Mutations in a minibinder against an MmcQ/YjbR family protein

A helical glutamate on the target meets the starting binder in two ways, lying against an isoleucine and pairing with an arginine. The target is an MmcQ/YjbR family DNA-binding protein from Actinomycetes, and the design is a 94-residue minibinder. All structures and effects on binding described here are computed, and none has been tested experimentally.

Target: MPTLADVERLCTALPSVSEGTTFRNRAWFVDKAVFCWVRPFTQADLRRFGDARVPRGDIVGLRTEDLAERDAILSEGVPGLFTIEHLAHHPGYLVELDVVDPARLAAAVEDAWLARAPAPLARTFLDAQR

Starting binder: MKYPRLGRVLIVVERYLKLYLPPEMAEAAKAKFEKEVGMSMEELMHSGGEISDEVFERVIESLKRMKEAAKSLDPERRKIFIELYDNAIATLKA

Co-folded model of the target and the binder:
């Protein structure tokens, strides 16, 4: 199953990515825009689950361009991709690494990078893949 | 959900319009699509694929029209957008 080391590898393989922190957690940036971050649950988060299943293991967040993109991504029902009520207005979603398919994780990280990368950089990246 | 791949297809289409076309041309293409479908791209993305068969058919037909219009672009962008629209239609019908 994917690990934080796999997330680091996927992020750093993309152009112009640097590692830093956001809200005291590891994060990856394209230029100066965060697109991926480690998101441990707080005690408040745990309480908000109530009787529902709590995602386990390492959790990362991924940015989207906006809430419409997030809703579109989550509507496919891909295992391991989710959000929580506390993040309802945040343009991003969460990934349970123990659940998500490795190939889907790689695609998701790339999509998050594309959501934040400056347009010329995104074009160069997409051109190289054709 | 009835059309689960709708949202991801539209994400890619909109991204390519923004990245590869002049802003006025990208906005005109998006507006024409939205007028033909009767819903905005944002509304379609929020729908979770819960749209009528009639709306879905209008999405397909509008993408076909956009493919036809792309034939008038310069050769590099023509190739990019024809492939984009072909892939979009194929993904939606899969």
């Amino acid at each position: 199953m994917p690990t934080l080391a796999d997330v680091e590898r996927l992020c750093t393989a993309l152009p112009s990515v640097s590692e830093g922190t956001t809200f005291r957690n590891r994060a990856w940036f394209v230029d100066k825009a965060v697109f991926c971050w480690v998101r441990p649950f707080t005690q408040a988060d745990l309480r908000r689950f109530g009787d529902a299943r709590v995602p386990r293991g390492d959790i990362v967040g991924l940015r989207t361009e906006d809430l419409a993109e997030r809703d579109a991504i989550l509507s496919e029902g891909v295992p391991g991709l989710f959000t929580i009520e506390h993040l309802a207005h945040h343009p991003g979603y969460l990934v349970e690494l123990d659940v998500v398919d490795p190939a889907r994780l790689a695609a998701a990280v790339e999509d998050a990078w594309l959501a934040r990368a400056p347009a010329p950089l995104a074009r160069t990246f997409l051109d190289a893949q054709r | 959900m009835k059309y689960p791949r709708l949202g991801r297809v539209l994400i890619v289409v909109e991204r390519y319009l923004k990245l590869y076309l002049p802003p006025e041309m990208a906005e005109a293409a998006k507006a024409k699509f939205e007028k033909e479908v009767g819903m905005s791209m944002e509304e379609l993305m929020h729908s979770g694929g819960e749209i009528s068969d009639e709306v879905f058919e209008r999405v397909i037909e509008s993408l076909k029209r956009m493919k036809e219009a792309a034939k008038s672009l310069d050769p590099e962008r023509r190739k990019i957008f024809i492939e984009l629209y072909d892939n979009a239609i194929a993904t939606l019908k899969a």

That glutamate, target Glu69, faces the binder's first helix, which supplies most of the contacts. Each trial makes one mutation in the running best, initially the starting binder.

Trial 1 puts glutamate in place of Asn87, a fifth-helix residue with no stable target contact. Should this mutation be made, recognition of the target is predicted to deteriorate. The glutamate makes no lasting contact either, so the interface offers no explanation.

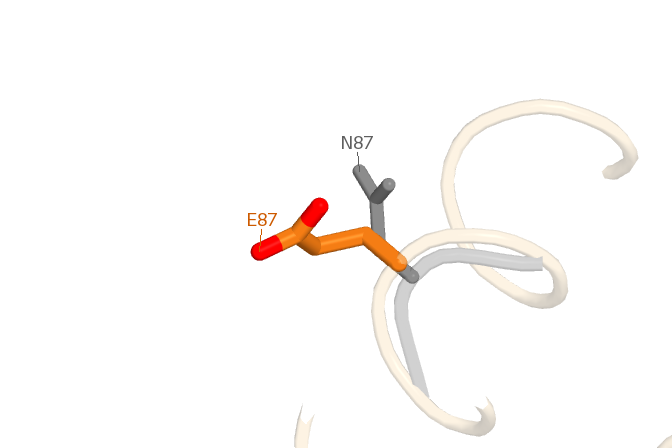
Glutamate in place of Asn87, with the old side chain gray and the new orange; target residues, blue in close-ups, are too distant to appear. The close-ups each come from a single predicted structure, whose polar contacts are dashed; the text follows the consensus of the predictions, so the two can differ.

Trial 2 puts phenylalanine in place of Ile11, which rests on target Glu69 and Ala72 from the first helix. The mutation renders the binder more potent in prediction and is carried forward. The ring lies against target Glu65 and Glu69, while binder Arg8 and Arg15 gain salt bridges to target Asp111 and Glu65, respectively. The larger side chain may seat the helix more favorably.

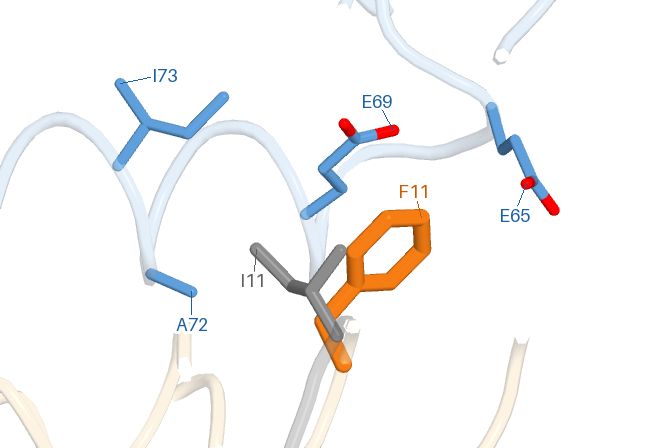
Phenylalanine in place of Ile11, with target Glu65, Glu69, Ala72 and Ile73.

Trial 3 tests valine in place of Arg8, a first-helix residue that pairs with target Glu76 and Asp111 near the like-charged target Arg104. Against the running best, modeled binding is weaker. Valine touches target Ile73 and Glu76, but this probably cannot make up for the lost salt bridges.

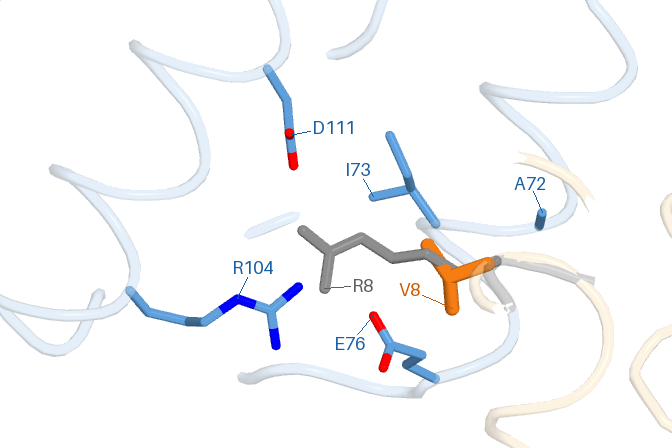
Valine in place of Arg8, with target Ile73, Glu76, Arg104 and Asp111.

Trial 4 puts arginine in place of His46, which from the third helix touches target Leu67 and Ala68 and hydrogen-bonds to Asp71. This variant's computed binding is about on par with that of the running best, so histidine stays. Arginine forms a salt bridge with target Asp71 but approaches target Arg70, and attraction and repulsion may cancel.

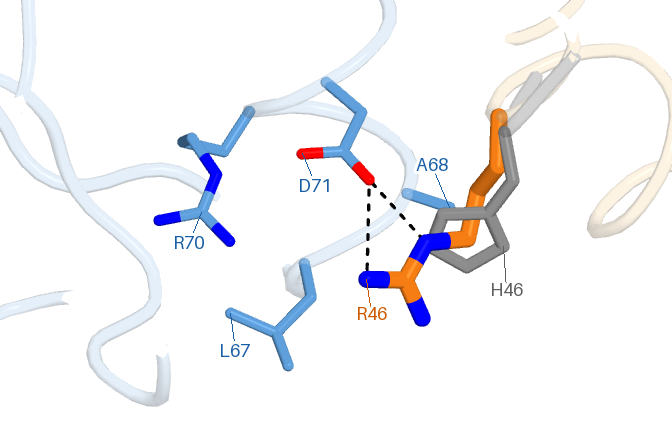
Arginine in place of His46, with target Leu67, Ala68, Arg70 and Asp71.

Trial 5 tests glutamate in place of Arg8, the partner of target Glu76 and Asp111. Should this charge be reversed, recognition is expected to deteriorate sharply. No reliable bound arrangement emerges, plausibly because the two target carboxylates repel the new one.

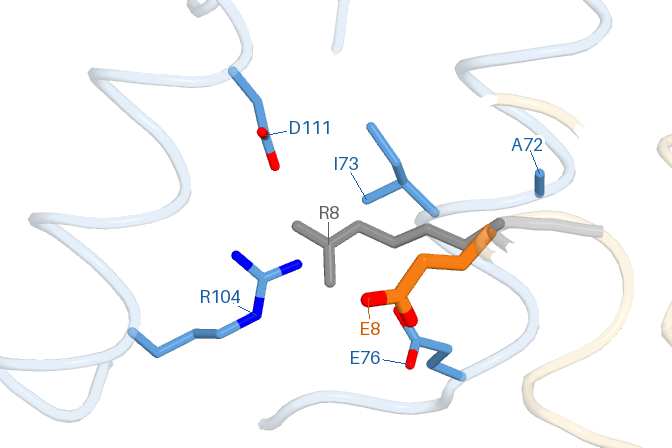
Glutamate in place of Arg8, overlaid on the earlier pose, with target Glu76, Arg104 and Asp111.

Trial 6 puts serine in place of Pro4, a loop residue with a backbone hydrogen bond to target Ser75. The mutation leaves the binder far less potent in prediction, and its placement becomes uncertain. Serine could make the same bond, so proline's rigidity may be what matters.

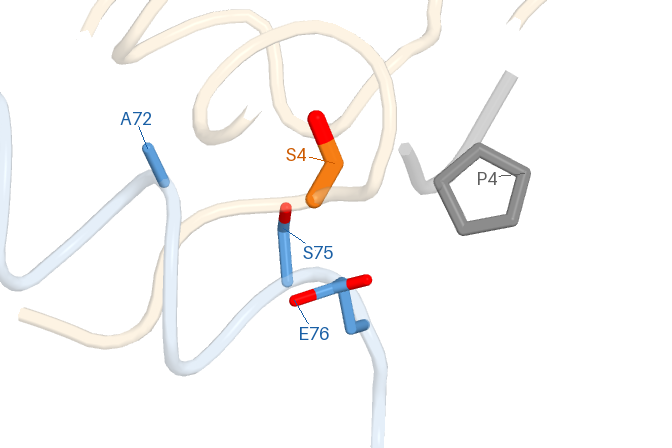
Serine in place of Pro4, overlaid on the earlier pose, with target Ala72, Ser75 and Glu76.

Trial 7 tests aspartate in place of Arg15, a first-helix residue that bridges target Glu65 and Glu69 and leans on Leu114. Relative to the running best, predicted binding is much weaker. The complex cannot be modeled with confidence, probably because a short acidic side chain now faces two glutamates.

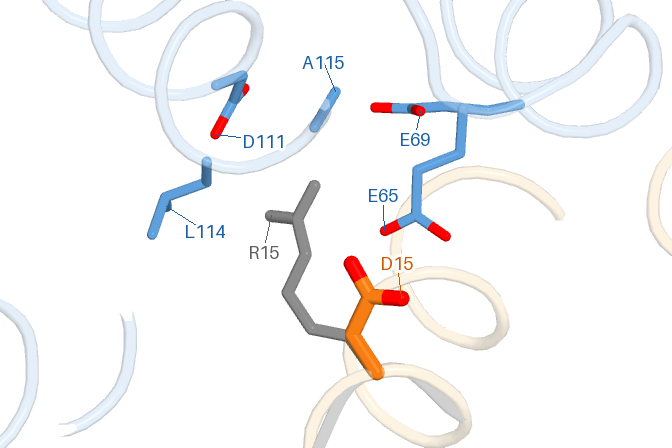
Aspartate in place of Arg15, overlaid on the earlier pose, with target Glu65, Glu69 and Leu114.

Trial 8 puts phenylalanine in place of Leu19, a first-helix residue nestled against target Ala119, Ala122 and Arg123, with a backbone hydrogen bond to that arginine. This variant's computed binding is far weaker than that of the running best. The bond survives, but packing shifts from target Arg123 to Leu126, and binder Arg15 loses its bridge to target Glu65. The ring may be too bulky here.

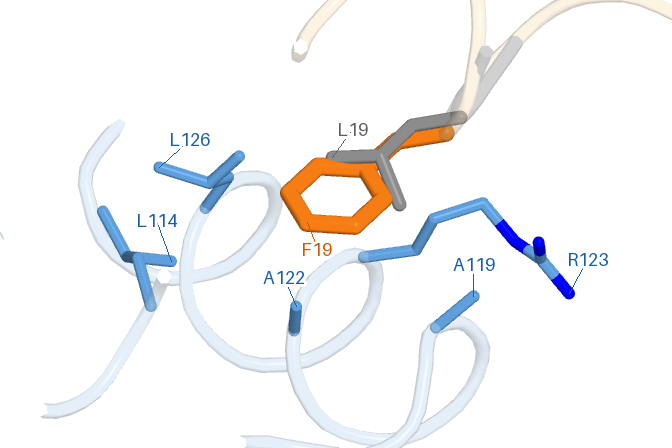
Phenylalanine in place of Leu19, with target Ala119, Ala122, Arg123 and Leu126.

Trial 9 tests lysine in place of Glu34, a second-helix residue without a persistent target contact. Should this mutation be made, recognition is predicted to improve, and it is carried forward. Lysine also makes no stable contact, and binder Arg8 loses its bridge to target Asp111, so contacts do not explain the gain. Long-range attraction to the acidic site is one possibility.

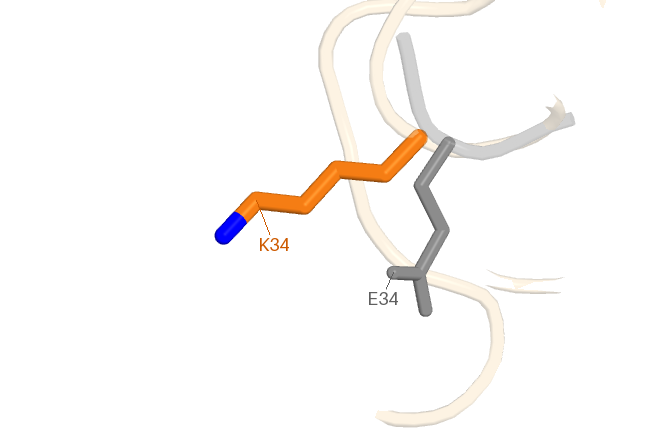
Lysine in place of Glu34, with no target residue near enough to draw.

Trial 10 puts tyrosine in place of Leu19, which still sits against target Ala119, Ala122 and Arg123. The mutation is predicted to render the binder much less potent. No dependable pose results, and together with the phenylalanine variant this suggests too little room for an aromatic ring.

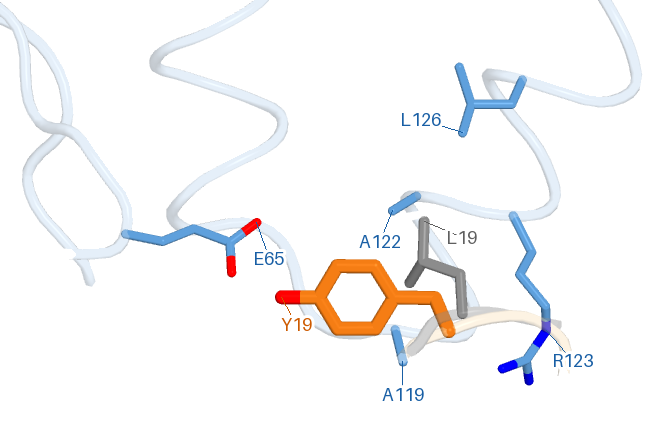
Tyrosine in place of Leu19, overlaid on the earlier pose, with target Ala119, Ala122 and Arg123.

Trial 11 tests tyrosine in place of Arg5, a first-helix residue that only grazes target Glu76. Compared with the running best, modeled binding is weaker. Tyrosine lies against that glutamate, but a positive charge nearby may be worth more than the added packing.

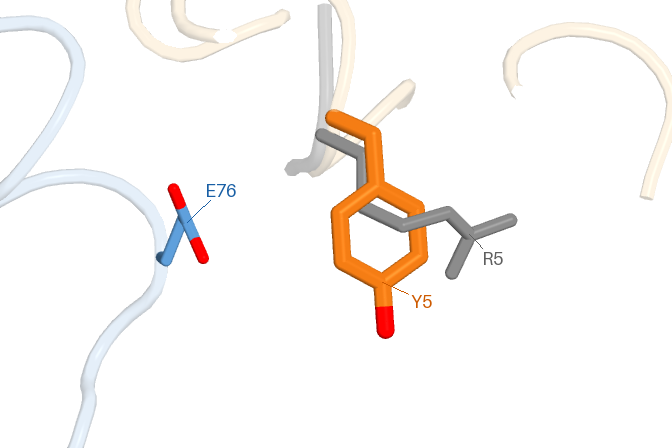
Tyrosine in place of Arg5, with target Glu76.

Trial 12 puts leucine in place of Met45, which covers target Ala68 and Ala72 from the third helix. This variant's predicted binding falls far below that of the running best. Leucine reaches both alanines and binder Arg8 regains target Asp111, though near the like-charged Arg104. However, binder Phe11 loses target Ala72 and binder His46 loses target Leu67, suggesting that the branched side chain disturbs neighboring packing.

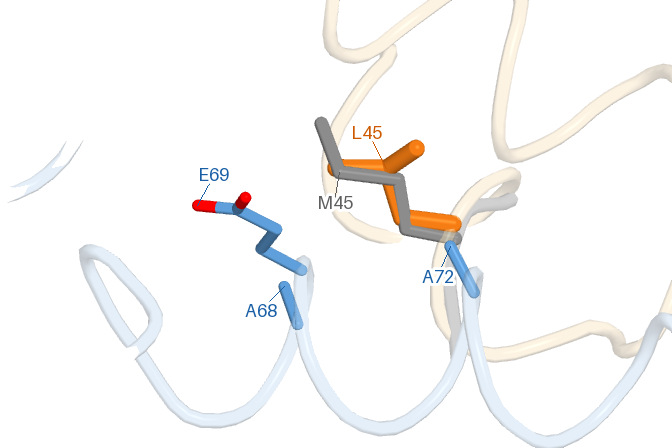
Leucine in place of Met45, with target Ala68, Glu69 and Ala72.

Trial 13 tests lysine in place of Tyr20, a first-helix residue that lies along target Arg123 and hydrogen-bonds to Asp127. Should lysine be introduced, recognition is expected to deteriorate greatly. It still touches target Arg123 and forms a salt bridge with Asp127, while binder Arg8 and Phe11 change contacts as in the preceding trial. The new ion pair apparently cannot replace the ring's broad surface.

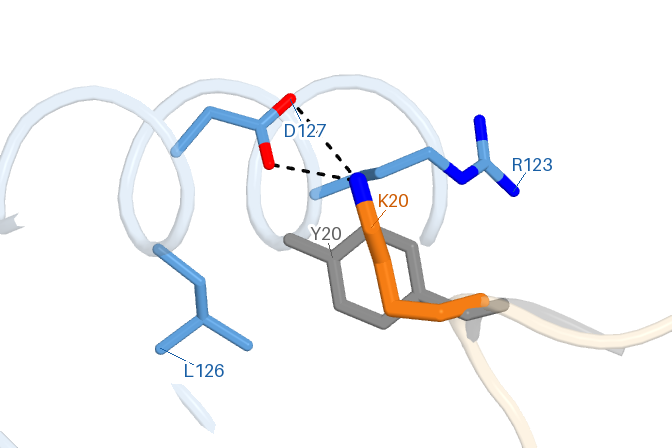
Lysine in place of Tyr20, with target Arg123, Leu126 and Asp127.

Trial 14 puts tryptophan in place of Met45, over target Ala68 and Ala72. The mutation renders the binder far less potent in prediction, with no trustworthy docking position. Taken with the leucine result, this suggests that the surface suits a slender, flexible chain.

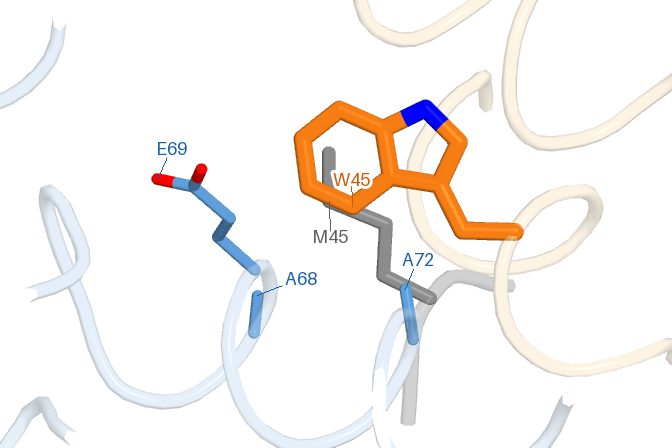
Tryptophan in place of Met45, overlaid on the earlier pose, with target Ala68, Glu69 and Ala72.

Trial 15 tests histidine in place of Phe11, which in the running best touches target Glu69, Ala72 and Ile73. Against that design, computed binding is roughly equivalent, and phenylalanine stays. Histidine contacts target Glu65 and Glu69 and hydrogen-bonds to the latter, perhaps offsetting the lost nonpolar contact.

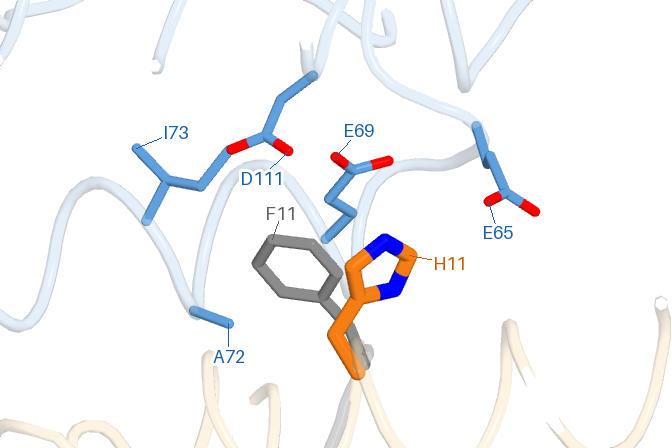
Histidine in place of Phe11, with target Glu65, Glu69, Ala72 and Ile73.

Trial 16 puts arginine in place of Glu14, a first-helix residue with no lasting target contact. This variant's predicted binding is stronger than that of the running best, and the mutation is carried forward. Arginine forms salt bridges with Glu65 and Asp66 in a target loop, likely turning repulsion into attraction. Target Asp111 also switches from binder Arg15 to Arg8, and binder Met45 reaches target Glu69.

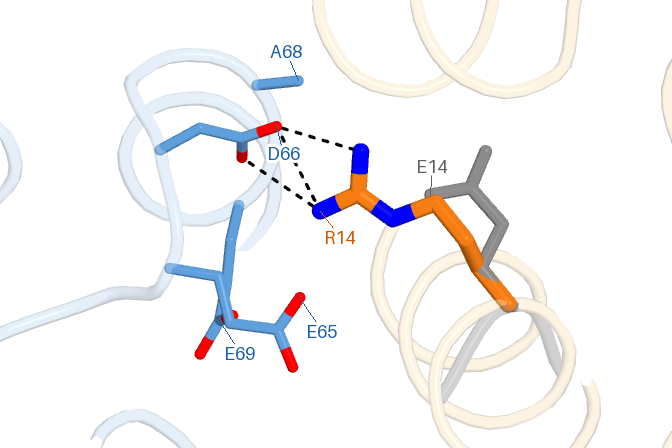
Arginine in place of Glu14, with target Glu65, Asp66, Ala68 and Glu69.

Trial 17 tests alanine in place of Arg14, the new partner of target Glu65 and Asp66. Should this mutation be made, recognition is predicted to deteriorate. Both bridges vanish, as does some packing by binder Phe11, Glu42 and Met45, although binder Arg15 regains target Asp111. Arginine's benefit thus seems to go beyond removing a negative charge.

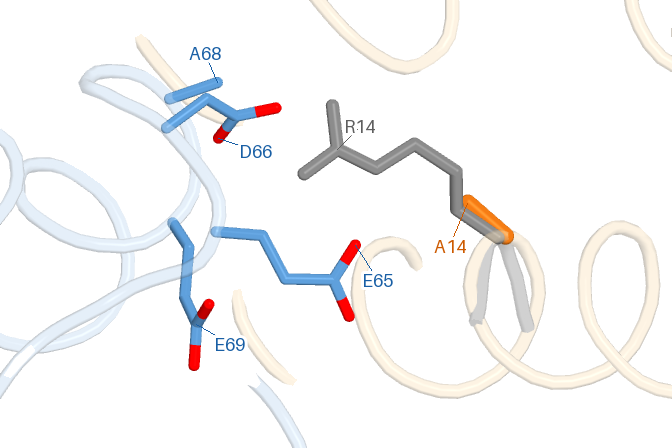
Alanine in place of Arg14, with target Glu65, Asp66, Ala68 and Glu69.

Trial 18 puts aspartate in place of Glu83, a fifth-helix residue that brushes target Arg130. In prediction, the mutation renders the binder neither appreciably more nor less potent, and it is not kept. The shorter side chain loses the contact, which probably contributes little.

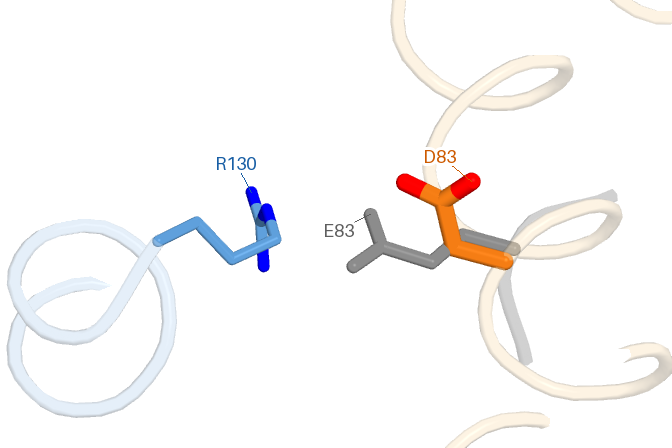
Aspartate in place of Glu83, with target Arg130.

The best design overall comes from trial 16 and carries phenylalanine in place of Ile11, arginine in place of Glu14 and lysine in place of Glu34. It is predicted to bind far better than the starting binder, through a confidently modeled interface.

Final binder: MKYPRLGRVLFVVRRYLKLYLPPEMAEAAKAKFKKEVGMSMEELMHSGGEISDEVFERVIESLKRMKEAAKSLDPERRKIFIELYDNAIATLKA

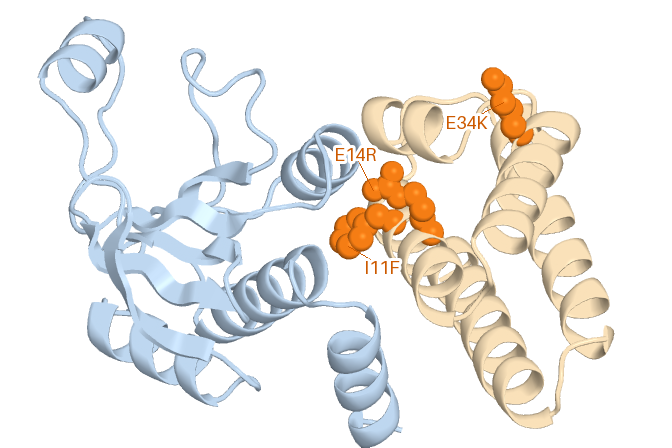
The final complex, with the target pale blue, the binder pale orange and the mutated side chains as orange spheres.

The predictions favor a binder whose first helix presents positive charge to the target's acidic patch: Arg8 to target Glu76 and Asp111, Arg14 to target Glu65 and Asp66, and Arg15 to target Glu65 and Glu69. Among these arginines, position 11 suits a ring, either phenylalanine or histidine. Shape appears to matter elsewhere, with binder Leu19 against target Ala119 and Ala122, binder Tyr20 on target Arg123 and Asp127, and binder Met45 over target Ala68 and Ala72. Binder position 46 accepts histidine or arginine opposite target Asp71, and proline at 4 and lysine at 34 are preferred.

The predictions argue against acidic residues at binder positions 8 and 15, small nonpolar ones at 8 and 14, aromatic rings at 19, lysine at 20, and branched or bulky replacements at 45. Tyrosine at 5 and glutamate at 87 are also disfavored, though less strongly than the mutations at 19, 20 and 45.